Researcher: The surface this nanobody covers is a patch of helix, strand and connecting loop on a shikimate kinase from the TACK group.

The target: MRKNVVFIGFMAVGKTSVAKVVARRLGKEYVSTDELIVSKVNKSVSRIFEDEGEAFFRQLEREVVKETSQMRNVVIDCGGGVILCEENVKALKSNGIIFFLYATPETIFERGLNELGARPLLGNTFTIEDVKRLLARRMPLYLDAADYIVDTTECSVEVVADKIVNVLKGDGIL

The starting binder: DVQLQASGGGSVQAGGSLRLSCVASQNVALLKITGWYRQVPGSQRERVALIFYWLINYAGSVEGRFTISRDNAKNSIYLQMNNLKPEDSAVYYCRAHRLREYWGQGTQVTVSS

This is the structural model for those sequences.
Amino acid sequence: MRKNVVFIGFMAVGKTSVAKVVARRLGKEYVSTDELIVSKVNKSVSRIFEDEGEAFFRQLEREVVKETSQMRNVVIDCGGGVILCEENVKALKSNGIIFFLYATPETIFERGLNELGARPLLGNTFTIEDVKRLLARRMPLYLDAADYIVDTTECSVEVVADKIVNVLKGDGIL
Amino acid sequence: DVQLQASGGGSVQAGGSLRLSCVASQNVALLKITGWYRQVPGSQRERVALIFYWLINYAGSVEGRFTISRDNAKNSIYLQMNNLKPEDSAVYYCRAHRLREYWGQGTQVTVSS
Repeated sequence: MRKNVVFIGFMAVGKTSVAKVVARRLGKEYVSTDELIVSKVNKSVSRIFEDEGEAFFRQLEREVVKETSQMRNVVIDCGGGVILCEENVKALKSNGIIFFLYATPETIFERGLNELGARPLLGNTFTIEDVKRLLARRMPLYLDAADYIVDTTECSVEVVADKIVNVLKGDGIL
Repeated sequence: DVQLQASGGGSVQAGGSLRLSCVASQNVALLKITGWYRQVPGSQRERVALIFYWLINYAGSVEGRFTISRDNAKNSIYLQMNNLKPEDSAVYYCRAHRLREYWGQGTQVTVSS
């Protein structure tokens, strides 16, 4: 049975772009957990946080991850907080290979303010130190979840996708 | 193939110290040894200490007693374990990544009394 290819990582690391290229090159369907959450409740991620709060978003995320982890032969592009719930990681590992995509806090900051959507920043400016703090809280969970780690900081989407496809072929996973 | 050599375990009395080392068997560019884990028979492997780029993180049970460090020239990491307790007895494993994860064979730490 063919395994799913799963992407985790912080925002603005290039995860979605890489996941779409990898899906196309492997002939797999691309699935975004955030897009499925949005479709499920017909609201943007930022509106869900504003109206319902993070706990409700995480409940929807658990439902979507349970559904998508049971699909076959897909690329699953996960939200940055997917690893906050152990059940999500367990489900994703049961039928998939997890790639953690990393970029430096400086790169995340430079790419990432507009990609956050309208999520409220703490009542002051959003800084590289805020990125470091958020990433530091999540990093142990990313590392524990990952089967593979790819640093995207100085690589194009195409180069990152090549590395991923090549390692999957070389390790006999495809 | 990359092999990780974990060493420095042994027996020590409570309150004692040990220093663990983990070294890759060959010069492997981009290989990152990322941390130490431990396992007691019958339990799941648990993270003890993490070192990844700029980040250092410890399990709460060892914070203040253990110190992880890295020597990039030797492609190695170390775990200085001070004020050891019987609860620290376990097989200690190091973990590395170069795209793909790798584990060391483990080194036994036994803390008596």

How do they meet?

Modeller: The binder's CDR2 (around positions 50 to 57) covers a largely nonpolar area formed by the target's Tyr102, Met139, Pro140 and Leu143. CDR3 (around 95 to 101) runs along the target's strand at Tyr148 and Ile149, with CDR1 (around 30 to 34) nearby. The binder's framework residues Tyr37 and Arg47 hold the target's Asp144. Numbering is sequential along each chain, not an antibody scheme. All structures and binding effects here are computed and would need experiments to confirm them.

Researcher: Suppose someone swaps in Y53K, W54D and E101K. Is that an upgrade for binding?

Modeller: No, a predicted downgrade. Lys53 forms a salt bridge with the target's Asp151, and Lys101 adds backbone hydrogen bonds, though near the target's like-charged Lys93. Asp54 gives up the tryptophan's packing on the target's Pro105, Lys132, Leu135 and Ala136, which may outweigh those gains. The starting binder remains the parent sequence, the best so far.

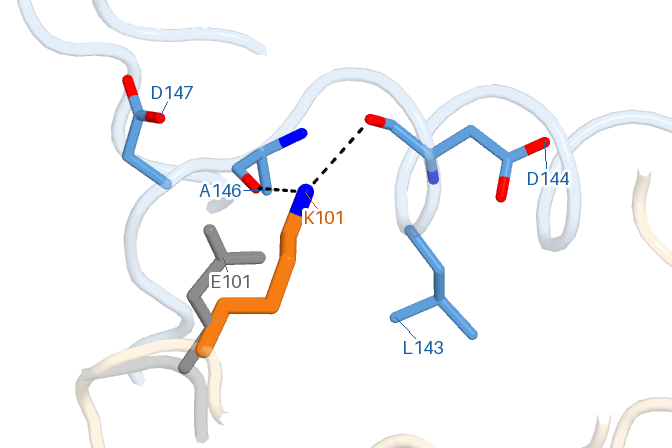
E101K beside target Leu143, Asp144, Ala146 and Asp147, with the old side chain gray, the new one orange and target residues blue. Each close-up shows one of several predicted models, with close polar atoms joined by dashes; the discussion ignores those that don't recur across predictions.

Researcher: Is the F52L, Y53F, L99F variant a weaker or stronger partner?

Modeller: Weaker, the predictions suggest. The binder's Phe52 spans the target's Tyr102, Met139, Leu143 and Ile149, while the smaller leucine reaches only Met139. Both new phenylalanines add packing, apparently too little to compensate.

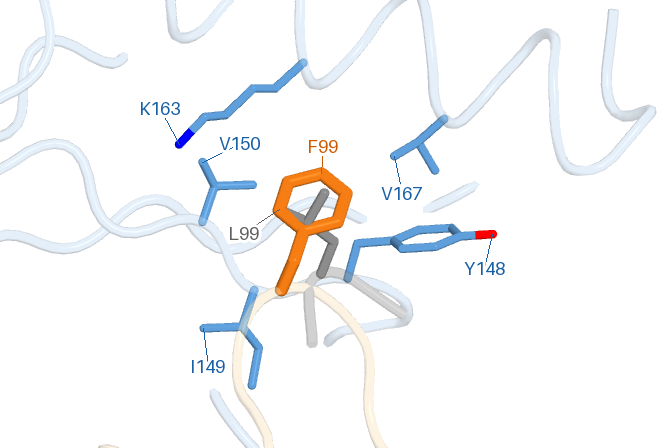
L99F with target Val150, Lys163 and Val167.

Researcher: How would you describe the impact of L50Y, F52W and L99T?

Modeller: Strongly negative, as modelled. No reliable complex emerges. In the parent sequence, Leu50 and Phe52 share the target's Leu143, so enlarging both may crowd it, but that is inference.

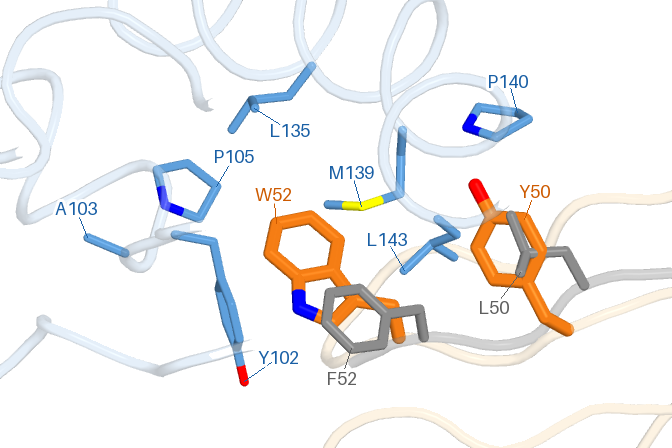
F52W and L50Y with target Tyr102, Met139, Pro140 and Leu143.

Researcher: L50G, W54R and H97K: keep or toss?

Modeller: Toss; predicted binding worsens sharply, and the binder's placement is uncertain. Glycine removes the side chain covering the target's Pro140 and Leu143, while positive charges replace two packing rings. Any of these could contribute.

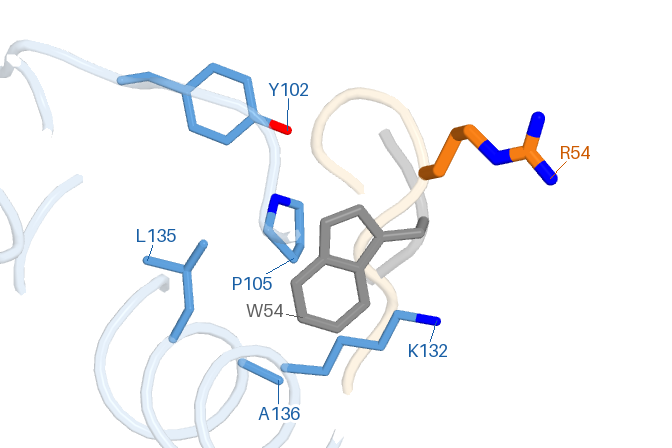
W54R with target Pro105, Lys132, Leu135 and Ala136.

Researcher: Tell me whether L55P with N57R tends to improve or spoil binding.

Modeller: It tends to spoil it badly in the predictions, leaving no trustworthy arrangement. The binder's Leu55 normally rests on the target's Ala136 and Met139, and its Asn57 on Pro140. Proline could distort CDR2, and arginine may fit poorly there.

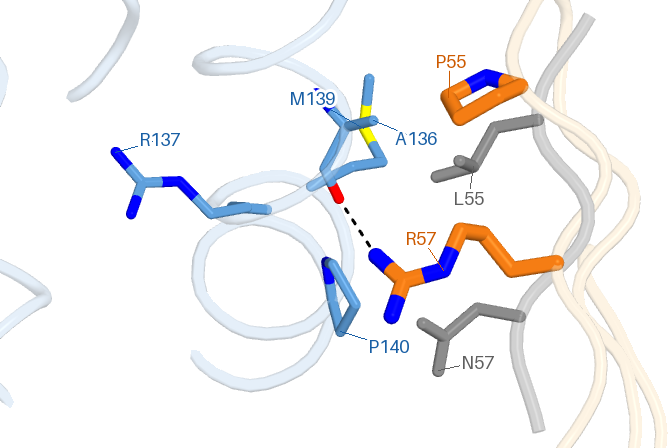
L55P and N57R with target Ala136, Met139 and Pro140.

Researcher: Would L50F, F52R and E101S help or hurt the interaction?

Modeller: Hurt, and heavily, by prediction. The binder finds no convincing position. Arginine puts a charge where Phe52 lies against nonpolar target side chains, a plausible penalty, though the other swaps may matter too.

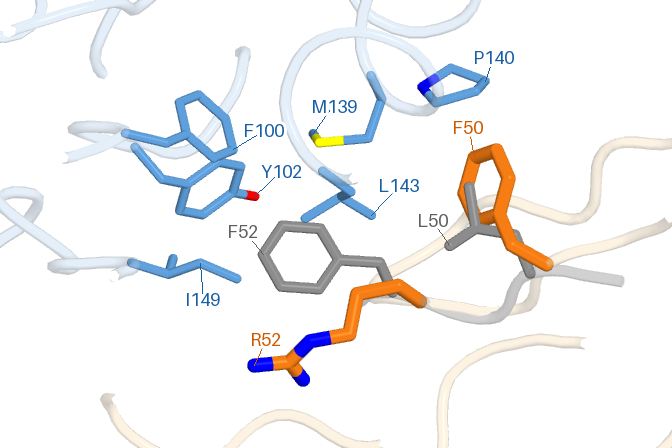
F52R and L50F with target Tyr102, Met139, Pro140 and Leu143.

Researcher: Suppose we take K32Q, Y53D and N57D. An upgrade?

Modeller: Yes, a predicted upgrade, and the new parent sequence. Gln32 packs against the target's Ile149, where lysine has no stable contact. The binder's Leu30 also reaches the target's Val150, and its His97 reaches Leu143. Asp53 loses a hydrogen bond to the target's Asp151, and Asp57 leaves Pro140, so the benefit may come from CDR1 and CDR3 settling closer.

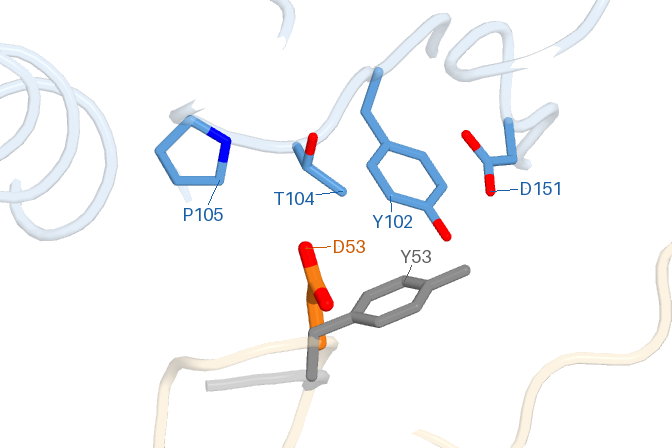
Y53D with target Tyr102 and Asp151.

Researcher: Is the T34V, W54D, L99G variant weaker or stronger?

Modeller: Much weaker, it appears from the modelling. Val34 loses threonine's contact with the target's Leu143, Asp54 loses the tryptophan's packing, and Gly99 only grazes the target's Tyr148. All three loops give something up, and the binder shifts.

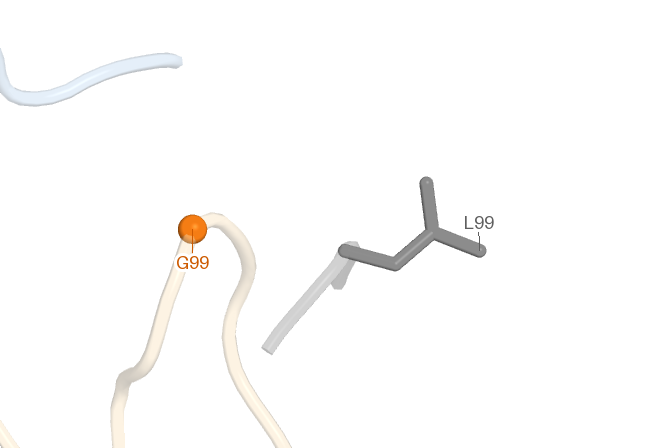
L99G, with the old binder laid onto the new pose and no target residue close enough to draw.

Researcher: What is the impact of W54K with H97T?

Modeller: Very negative, most likely, on the computed evidence. Lys54 holds nothing steadily, and Thr97 seems too short to replace histidine's packing on the target's Leu143 and Ile149. The binder's Arg95 also loses its salt bridge to the target's Asp144.

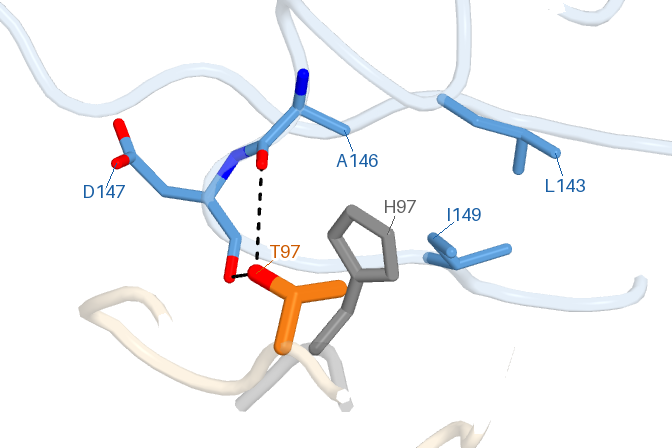
H97T with target Leu143, Ala146, Asp147 and Ile149.

Researcher: F52L, W54F and H97Q: keep or toss?

Modeller: Toss; predicted binding worsens. Phe54 preserves much of the tryptophan's packing, but Leu52 again reaches only the target's Met139, and Gln97 keeps Ile149 while losing Leu143. The binder shifts, perhaps because the middle of the patch is less well filled.

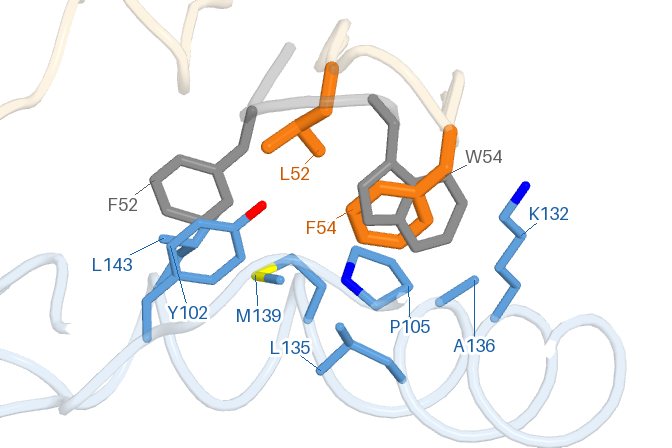
W54F and F52L with target Pro105, Leu135, Ala136 and Met139.

Researcher: Does combining L30R, W54D and L99G improve or spoil binding?

Modeller: It is expected to spoil it severely. Arg30 abandons leucine's nonpolar contacts with the target's Val150 and Val167, Asp54 has no lasting partner, and Gly99 merely brushes the target. The binder moves, and no single swap can be blamed.

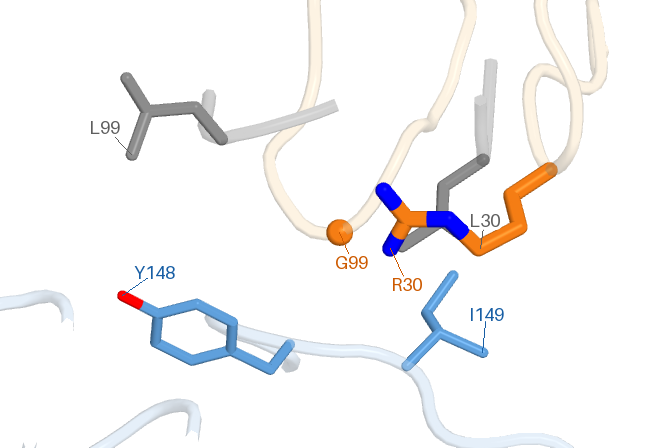
L99G and L30R with target Tyr148 and Ile149, the old binder laid onto the new pose.

Researcher: Would L30Y with W54F help or hurt?

Modeller: Hurt considerably, as computed. Phe54 retains the tryptophan's contacts, but Tyr30 loses the target's Val150 and Val167. The binder's Gln32 also leaves the target's Ile149, and the salt bridge from Arg95 goes. Bulk at position 30 may unsettle its neighbours.

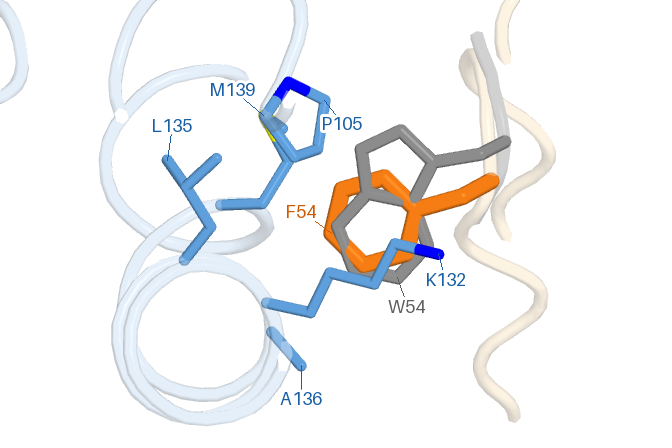
W54F with target Pro105, Lys132, Leu135, Ala136 and Met139.

Researcher: Suppose T34G, L55S and R98P go in. Is that an upgrade?

Modeller: No, a modelled downgrade. Gly34 loses the target's Leu143, Ser55 loses Met139 and scarcely meets Ala136, and Pro98 cannot make arginine's salt bridge to the target's Asp171. The binder shifts, and its new packing elsewhere apparently falls short.

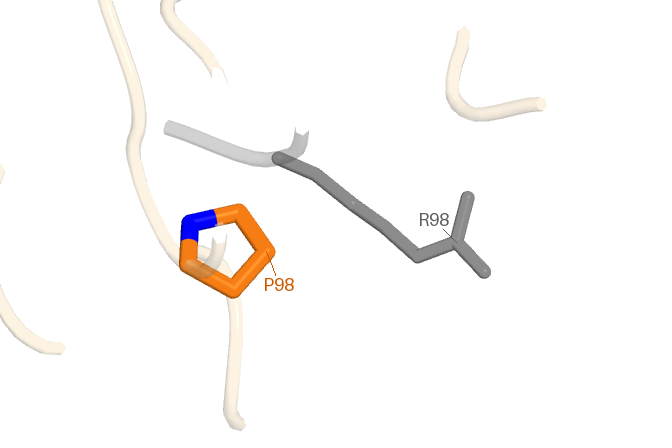
R98P, with the old binder laid onto the new pose and no target residue within drawing range.

Researcher: Is the L30K, R95M variant a weaker or stronger partner?

Modeller: Far weaker, by prediction. Neither new side chain holds the target. Methionine cannot reproduce arginine's salt bridge to the target's Asp144 or its hydrogen bonds to the nearby backbone. The binder shifts and its Tyr37 lets go of Asp144 too, suggesting these polar contacts support each other.

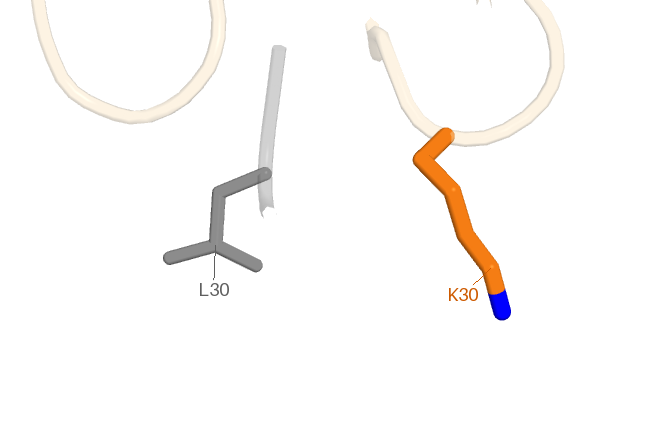
L30K, with the old binder laid onto the new pose and no target residue near enough to show.

Researcher: How would you describe the impact of L50P, D53R and L99F?

Modeller: Most likely very negative; the prediction gives no dependable complex. Proline replaces the leucine lying on the target's Pro140 and Leu143, and could also bend the binder's backbone. The separate effects cannot be untangled.

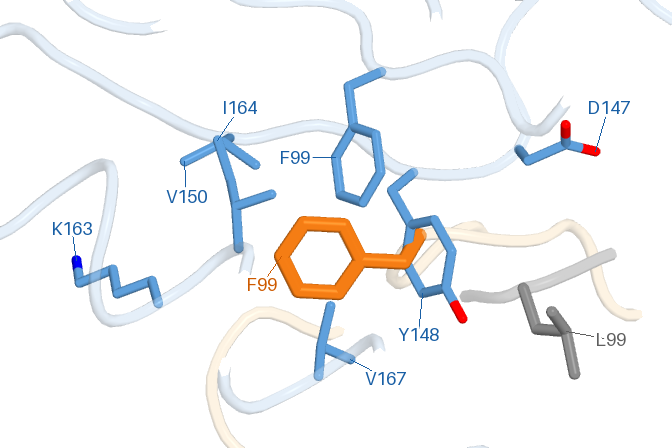
L99F with target Tyr148, Val150 and Val167, the variant laid onto the earlier design's pose.

Researcher: H97F, L99G and E101K: keep or toss?

Modeller: Keep; predicted binding improves, making this the parent sequence. Phe97 puts a more hydrophobic ring on the target's Leu143 and Ile149. Gly99 loses leucine's packing but hydrogen-bonds, backbone to backbone, with Ile149. Where glutamate hardly touches, Lys101 bonds to the target's backbone at Leu143, Asp144, Ala146 and Asp147, despite the target's Lys93 nearby. The binder's Leu30 and Gln32 lose contacts. L99G and E101K also appear in losing variants, so their company seems to matter.

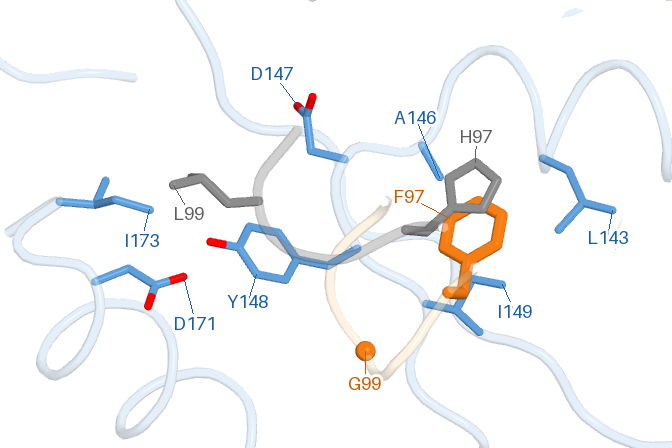
H97F and L99G with target Leu143, Tyr148 and Ile149.

Researcher: Does I33S with W54S tend to improve or spoil binding?

Modeller: It tends to improve it in the predictions, and both carry forward. Ser33 touches the target's Leu143, which isoleucine does not steadily do in the parent sequence, and the binder's Phe97 extends onto the target's Ala146 and Tyr148. Ser54 surrenders the tryptophan's packing, so that ring is dispensable here. The contacts only partly explain the gain.

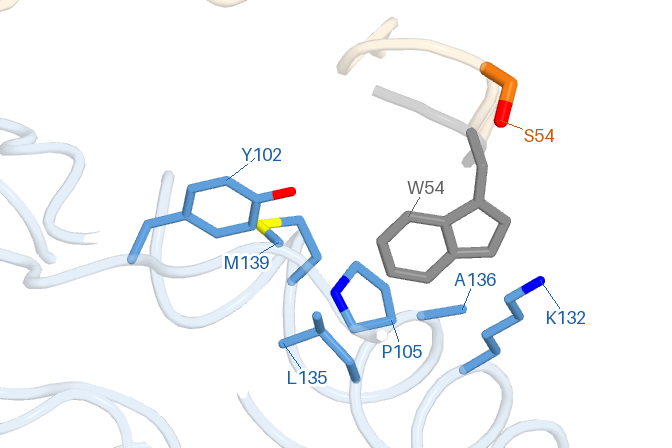
W54S with target Pro105, Lys132 and Ala136.

Researcher: Would Q32W with G99V help or hurt?

Modeller: Hurt, as modelled. Trp32 keeps the target's Ile149 and adds Tyr102 and Asp151, while Val99 keeps the backbone bond and adds the target's Tyr148. These added contacts do not explain the loss.

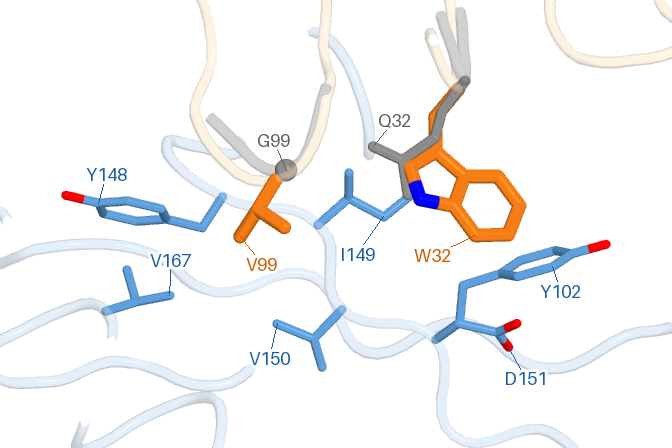
G99V and Q32W with target Tyr102, Tyr148, Ile149 and Asp151.

Researcher: Which design comes out best overall?

Modeller: The one carrying K32Q, I33S, Y53D, W54S, N57D, H97F, L99G and E101K. It is predicted to bind far better than the start, with a confidently modelled interface.

Its sequence: DVQLQASGGGSVQAGGSLRLSCVASQNVALLQSTGWYRQVPGSQRERVALIFDSLIDYAGSVEGRFTISRDNAKNSIYLQMNNLKPEDSAVYYCRAFRGRKYWGQGTQVTVSS

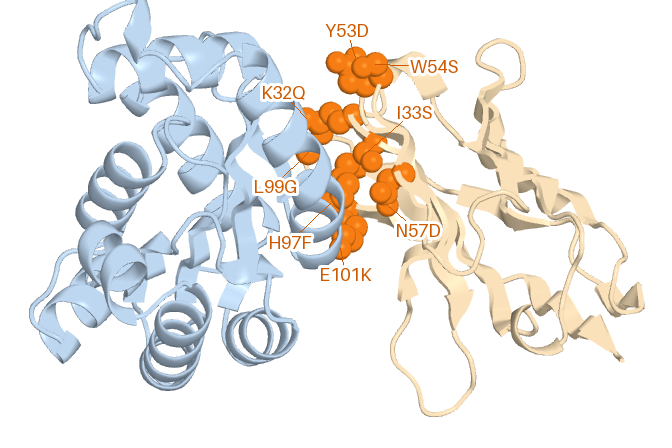
The whole final complex, with the target pale blue, the binder pale orange and side chains that differ from the start as orange spheres.

Researcher: So what does this target want from a binder?

Modeller: The predictions favor nonpolar cover for the target's Met139, Pro140, Leu143 and Ile149, supplied by the binder's Leu50, Phe52, Leu55 and Phe97, with Gln32 and Ser33 alongside. Around that, they favor polar anchors: the binder's Tyr37 and Arg47 on the target's Asp144, Arg100 on Asp171, Gly99 bonding to the strand backbone, and Lys101 to the loop before it.

They disfavor resizing or charging binder positions 50 and 52, proline in CDR2, and swaps at Leu30, Thr34, Leu55 or Arg95, although each is seen only alongside other swaps. Small side chains at 54 and 99 can work in the right company, and extra bulk at 32 and 99 adds contacts while lowering predicted binding.